Q: The target is a transporter associated domain-containing protein from Gammaproteobacteria.

Target sequence: EVEPIRQLSRHTYAVSALTDIEKFNAFFATEFTDEEVDTFGGLVMQAFGHLPQRGEQIEFEQMDVKVTSADNRRLIQLRVTVSDEQLERMESRLVEAEEE

Starting minibinder: SQAEMDRAFLQTPAGKILQALLAENGGNLEAVEEILLNMYDAEKEPPTADDIVQMIRIVDRLKQ

Predicted complex (target, then binder):
């Protein structure tokens, strides 16, 4: 019932920190991998180099990622903003998948 | 139709909040969108998260 990736506007998405990297990649047409973390929140935390607080923002692989919810132990919710170029990749990947 | 659903939503309490925001910001769609995104992040109800998303989508349609 709770959707891990929810579109808020054309370029902006609410993303659960617990979203599997594979699911994130399929949705956003990215190719992130990591040997130690399984979630997008884990990747984001590695990029910050520390546990960020609500309101902190970082550019992660050409996407803007803002921490919208966190507690003192973990990230909970993120806001991801994508460029027009990213949207085009997402649309192209979807069309190719449906043609097969 | 989507236009009929939007008009109905605008008559709800959440829809009236959206209209007040638009009026307060001189119809600046980008300013209103940023306010709505911050409201969504704050997780305070009312309006509900679903209502805020519907407000954002209405603003987004107005940009087009």
């Amino acid at each position: 019932e709770v959707e891990p990736i929810r579109q808020l506007s054309r370029h902006t998405y609410a993303v659960s920190a617990l979203t599997d990297i594979e699911k994130f990649n399929a949705f956003f047409a990215t190719e992130f991998t990591d040997e130690e973390v399984d979630t997008f929140g884990g990747l984001v935390m590695q990029a910050f180099g520390h546990l960020p607080q609500r309101g902190e923002q970082i550019e992660f692989e050409q996407m803007d990622v803002k921490v919208t919810s966190a507690d003192n132990r973990r990230l909970i919710q993120l806001r991801v903003t994508v460029s027009d170029e990213q949207l085009e990749r997402m649309e192209s990947r979807l069309v190719e998948a449906e043609e097969e | 139709s989507q236009a009929e659903m939007d008009r109905a939503f605008l008559q709800t309490p959440a829809g009236k909040i959206l209209q007040a925001l638009l009026a307060e910001n001189g119809g600046n769609l980008e300013a209103v969108e940023e306010i709505l995104l911050n409201m969504y992040d704050a997780e305070k109800e009312p309006p509900t998260a679903d209502d805020i998303v519907q407000m954002i989508r209405i603003v987004d349609r107005l940009k087009q």

All structures and binding effects here are computed predictions that only experiments could confirm.

How does the binder mutant E34R/D50N fare?

A: It ranks lower than the starting design, which remains the template. Binder D50, in helix 4, forms a salt bridge with target R6, while binder E34, in helix 3, has no stable partner. The mutant cannot be placed reliably on the target. Removing two acids and adding an arginine may suit this arginine-rich site poorly, though neither mutation is tested alone.

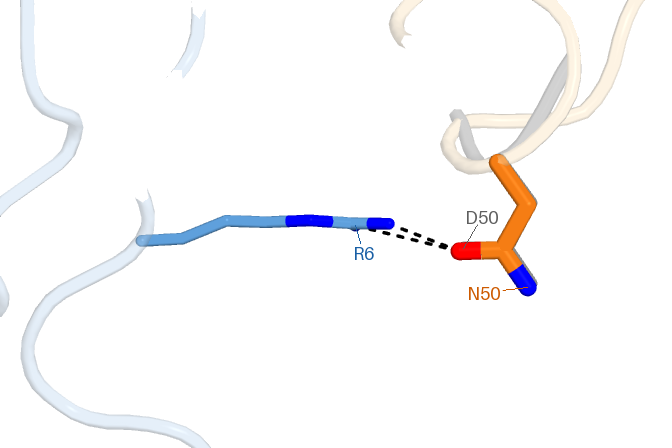
Binder mutation D50N beside target R6, with the old side chain in gray, the new one in orange and the target residue in blue. Dashes in these pictures mark polar contacts in a single prediction; the text goes by what most predictions agree on, which may be fewer bonds.

Q: What does K44P do?

A: The ranking is essentially unchanged, so the template stays. Binder position 44 lies in the loop between helices 3 and 4, and neither lysine nor proline engages the target from there. The loop appears to tolerate proline's restricted backbone.

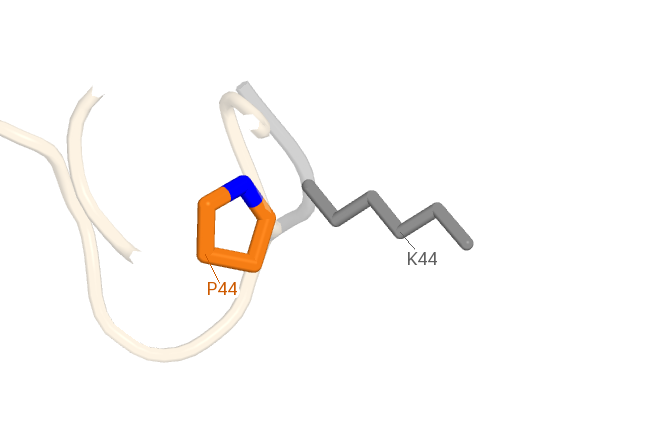
Binder mutation K44P, with no target residue near enough to draw.

Q: And E33S/D60T?

A: That mutant is a far poorer predicted binder. In the template, E33 in helix 3 hydrogen-bonds to target S9, and binder D60 in helix 4 rests against target R10 and hydrogen-bonds to its backbone. No dependable complex emerges for the mutant. Small hydroxyl side chains may be poor substitutes for these carboxylates, but the pair leaves open which loss matters.

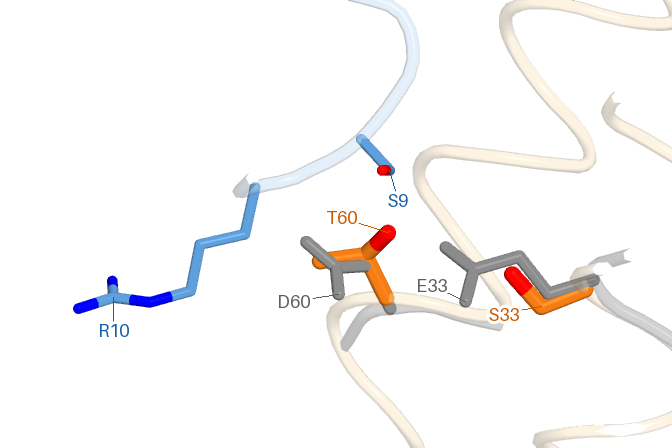
Binder mutations E33S/D60T, overlaid on the template's pose, with target S9 and R10.

Q: What about I17V?

A: It performs about like the template in silico and is not kept. Binder position 17, in helix 2, makes no lasting contact with the target as either residue, so trimming a methyl group there seems to matter little.

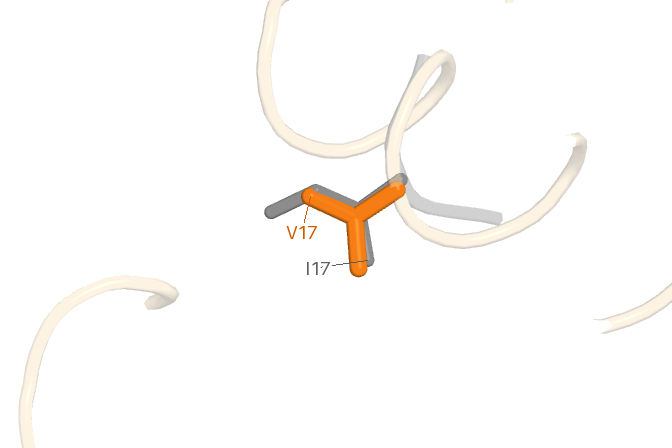
Binder mutation I17V, with no target residue within drawing range.

Q: How does Y40I compare?

A: It underperforms in silico. Binder Y40, in helix 3, lies against target L8 and A14, a small hydrophobic patch on the strands. With isoleucine, the binder's placement becomes uncertain. Hydrophobicity alone is apparently insufficient, perhaps because a shorter, branched side chain cannot cover the patch as the ring does.

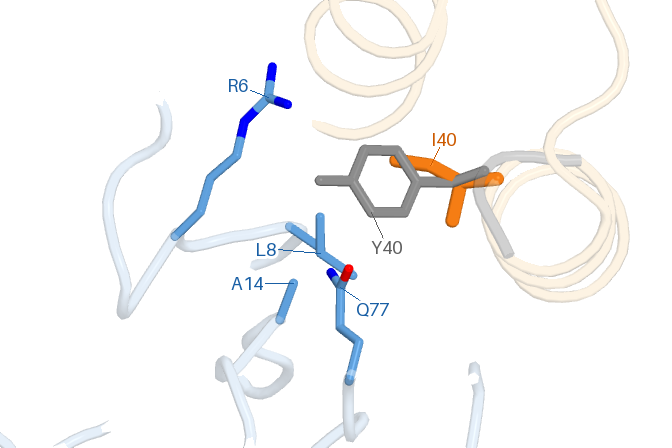
Binder mutation Y40I with target R6, L8, A14 and Q77.

Q: What happens with D41E/K44P?

A: This mutant ranks higher and becomes the template. Binder E41, in helix 3, keeps the aspartate's salt bridges to target K66 and R79 and its packing against target T68. The differences arise elsewhere: target R79 gains a salt bridge from binder E34 and a hydrogen bond from binder N38, while losing its hydrogen bond to the backbone of binder L37. Binder R57 also no longer sits close to the like charge of target R6.

Since K44P alone is neutral, D41E is the likelier cause. Its extra methylene may let helix 3 settle more favorably against the basic residues.

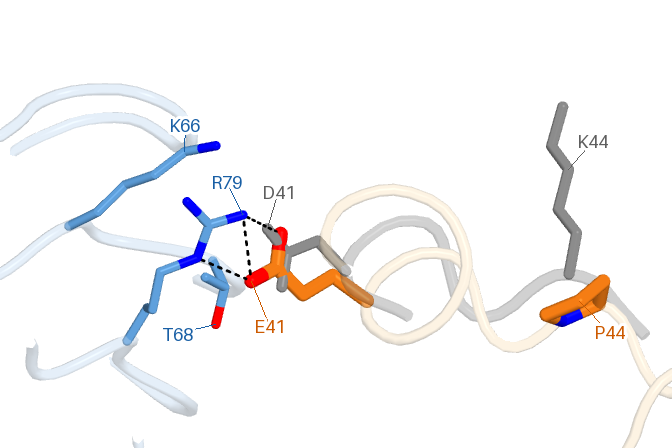
Binder mutations D41E/K44P with target K66, T68 and R79.

Q: What does P47A do on that template?

A: It outperforms the template in silico and is carried forward. Binder position 47, in helix 4, has no steady partner on the target before or after. The binder actually loses the hydrogen bond from its N38 to target R79, along with the packing of its I56 against target L8 and S9, so the contacts do not explain the gain.

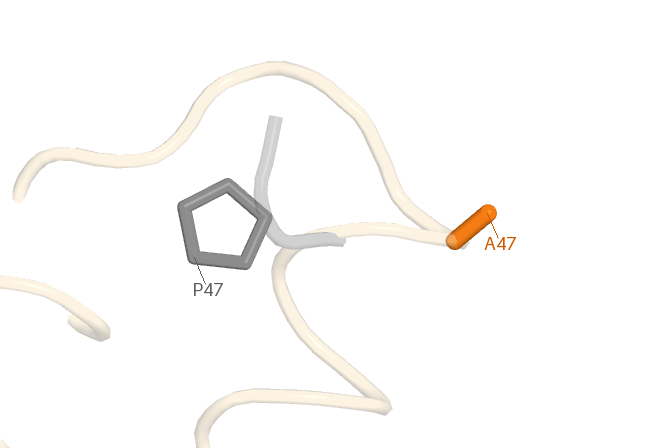
Binder mutation P47A, with the old binder overlaid on the new pose and no target residue close enough to show.

Q: How about E41K?

A: The mutant ranks far lower. In the current template, E41 leans on target T68 and pairs with target R79; with lysine, no convincing bound arrangement is found. The charge reversal probably replaces attraction with repulsion near target K66 and R79.

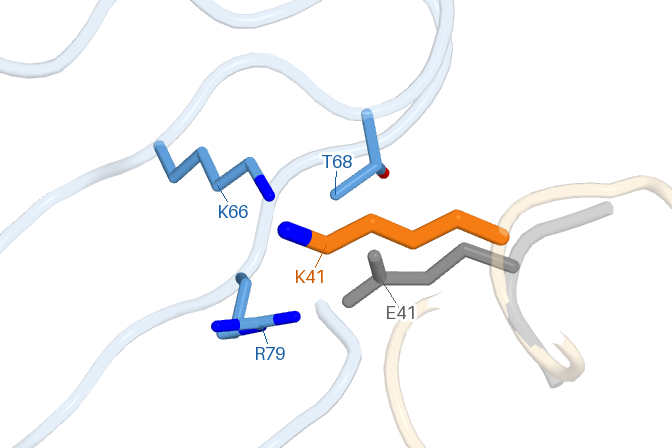
Binder mutation E41K, overlaid on the template's pose, with target K66, T68 and R79.

Q: And N38Q/E41D?

A: It underperforms by a wide margin in silico. Binder N38, in helix 3, only grazes target K66 and R79, and glutamine holds no contact there. Binder D41 still reaches target T68 and R79 and adds a backbone hydrogen bond to target R54, while binder E43 gains a hydrogen bond to target S69. However, binder E34 loses its salt bridge to target R79, and binder L37 comes off target L8. The new bonds apparently fail to compensate.

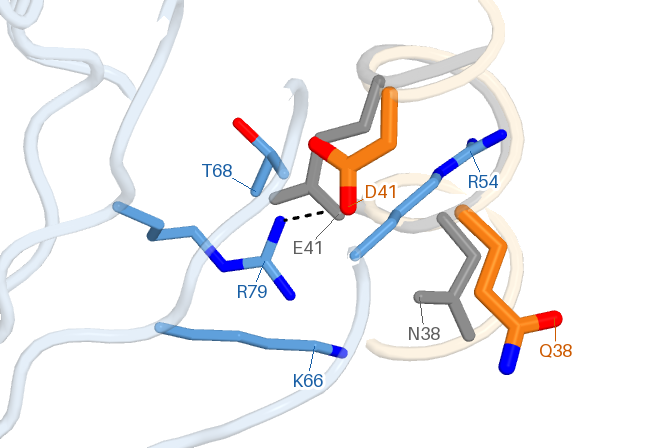
Binder mutations N38Q/E41D with target R54, K66, T68 and R79.

Q: What comes of E41Y?

A: A much poorer predicted binder, with no well-defined position on the target. Tyrosine cannot reproduce the glutamate's salt bridge to target R79, and its ring may be too bulky for the space beside target T68.

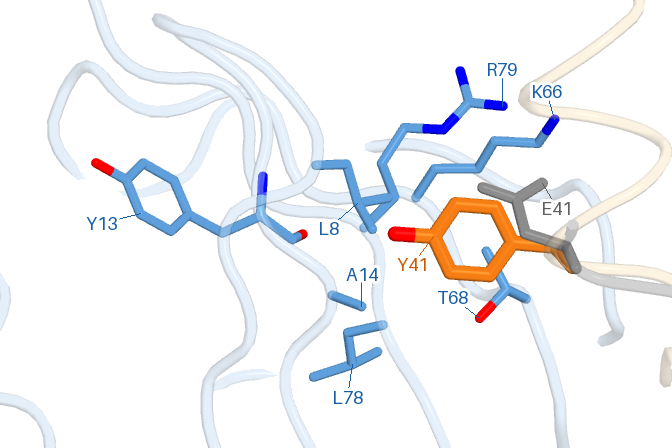
Binder mutation E41Y, overlaid on the template's pose, with target residues including K66, T68 and R79.

Q: What about E41D by itself?

A: It too ranks far lower, so the drop does not require N38Q. Again the aspartate keeps target T68 and R79, and hydrogen bonds to target R54 and S69 appear. Binder Y40 even gains contact with target A14. Yet binder E34 and L37 again lose target R79 and L8, respectively. Length evidently matters alongside charge: the shorter acid may shift helix 3 at its neighbors' expense.

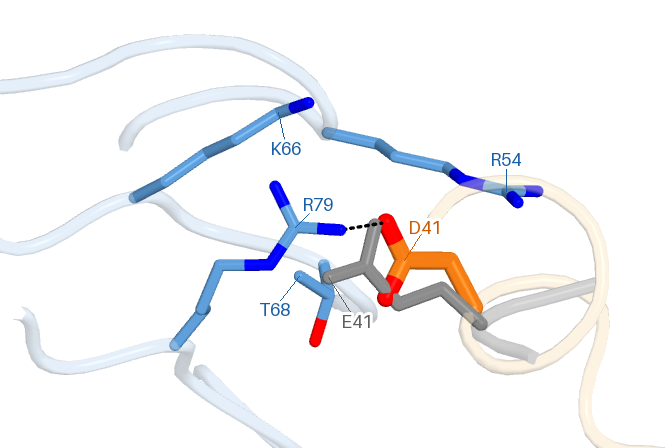
Binder mutation E41D with target R54, K66, T68 and R79.

Q: How does L36T/E45D do?

A: It is a better predicted binder, and both mutations join the template. Neither binder position 36, in helix 3, nor 45, in the following loop, engages the target before or after. Elsewhere, binder I56 regains its packing against target L8. That suggests an indirect adjustment in how the helices sit, which cannot be assigned to either mutation.

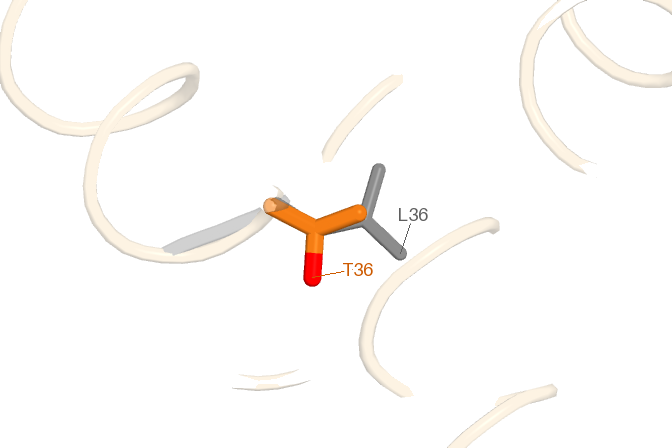
Binder mutation L36T, with no target residue near enough to draw.

Q: What is the effect of A42G/D60L?

A: The ranking falls steeply. Binder A42, in helix 3, just brushes target R54, whereas binder D60 sits against target S9 and hydrogen-bonds to the backbone of target R10. The mutant has no trustworthy docking arrangement. Glycine could loosen the helix, and leucine's side chain cannot form that hydrogen bond, so either might contribute.

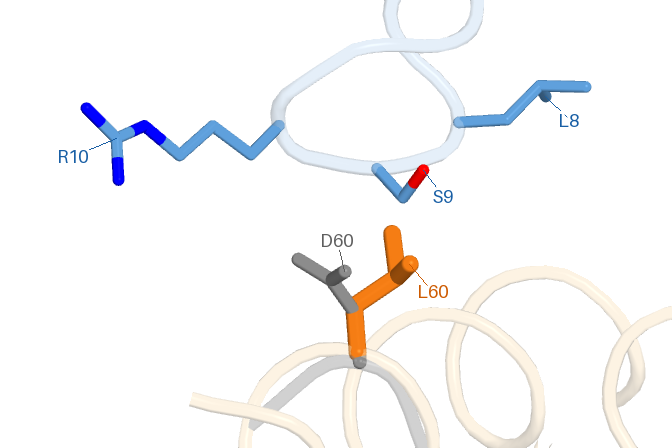
Binder mutation D60L from A42G/D60L, overlaid on the template's pose, with target L8, S9 and R10.

Q: And D60L alone?

A: It also underperforms heavily in silico, again without a reliable complex. D60L is therefore sufficient for the damage, while the effect of A42G remains unknown. A plausible reason is that the backbone at target R10 needs a polar partner, which aspartate supplies and the similarly shaped leucine does not.

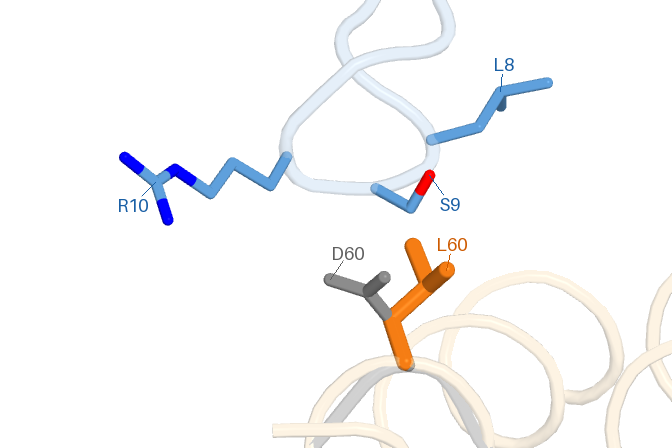
Binder mutation D60L, overlaid on the template's pose, beside target L8, S9 and R10.

Q: Where does R57L/Q64L land?

A: Far lower in the ranking. Binder R57, in helix 4, hydrogen-bonds to the backbone of target Q7 and L8, despite lying near the positive target R6. Leucine only skims target L8 and S9. At the binder's C-terminus, Q64L gives up a faint contact with target R10. The arginine's hydrogen bonds probably outweigh its charge penalty, although the two mutations are not separated.

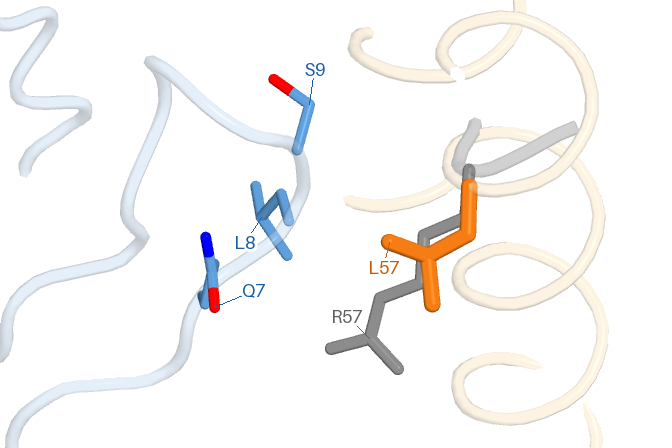
Binder mutation R57L with target Q7, L8 and S9.

Q: How does N38D/Y40L fare?

A: It is a far poorer predicted binder. In the template, N38 lightly touches target K66 and R79, and binder Y40 covers target L8. The mutant's placement is too uncertain to read contacts from. An acid near those basic residues looks reasonable, so losing the ring may be the problem, as with Y40I, but N38D cannot be cleared.

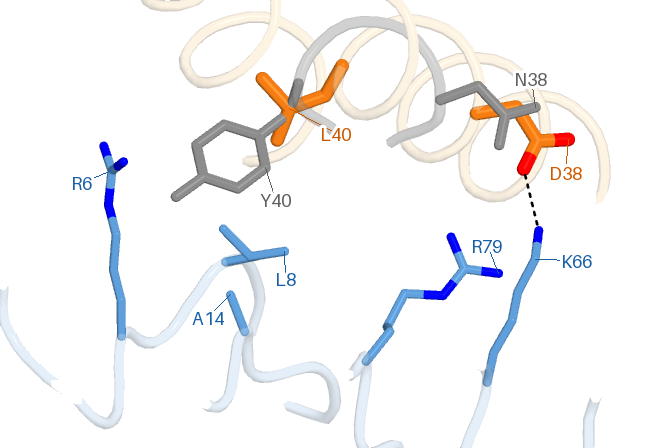
Binder mutations N38D/Y40L with target R6, L8, A14, K66 and R79.

Q: What about Y40W/R57S?

A: This mutant strongly underperforms in silico. Binder W40 keeps the tyrosine's contact with target L8 and extends to target A14. Binder S57, however, scarcely reaches target L8 and loses the arginine's hydrogen bonds to the target backbone. That loss is the likelier cause, echoing R57L/Q64L, and leaves tryptophan's own effect unresolved.

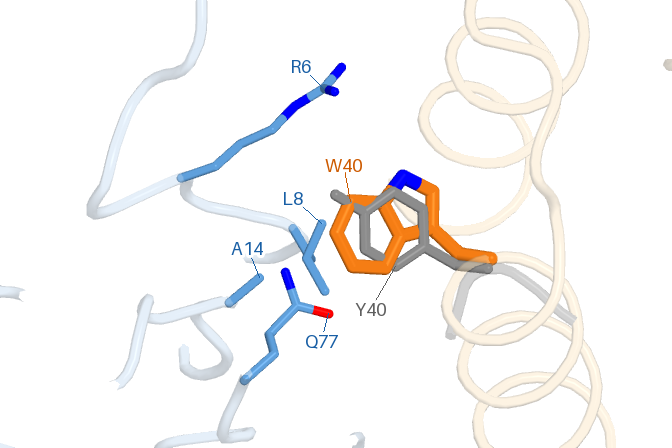
Binder mutation Y40W with target R6, L8, A14 and Q77.

Q: Which design ranks highest overall?

A: The template carrying L36T/D41E/K44P/E45D/P47A. It ranks far higher than the starting design, and its interface is predicted with confidence.

Final sequence: SQAEMDRAFLQTPAGKILQALLAENGGNLEAVEEITLNMYEAEPDPATADDIVQMIRIVDRLKQ

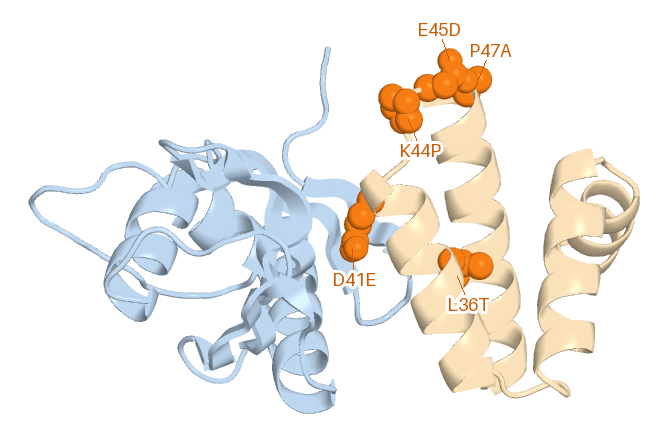
The whole final complex, with the target in pale blue, the binder in pale orange and the side chains that differ from the start as orange spheres.

Q: What does this target want from a binder?

A: The predictions favor acids facing its basic residues, around a small hydrophobic contact. On helix 3, binder E34 pairs with target K66 and R79, and binder E41 pairs with target R79 while resting on target T68. Position 41 favors glutamate specifically, since aspartate, lysine and tyrosine all rank far lower. Binder L37, Y40 and I56 gather on target L8, with tyrosine preferred over isoleucine at 40.

On helix 4, the favored arrangement has binder D50 pairing with target R6, and binder R57 and D60 hydrogen-bonding to the target backbone at Q7, L8 and R10. The case for a polar side chain at 60 includes a single mutant, whereas those for an acid at 50 and a long donor at 57 rest on double mutants.

The predictions argue against adding positive charge near target K66 and R79, swapping the binder's Y40 ring for an aliphatic side chain, or replacing its backbone-binding residues with short or nonpolar ones. Binder positions away from the interface leave more room for change and can improve predicted binding indirectly.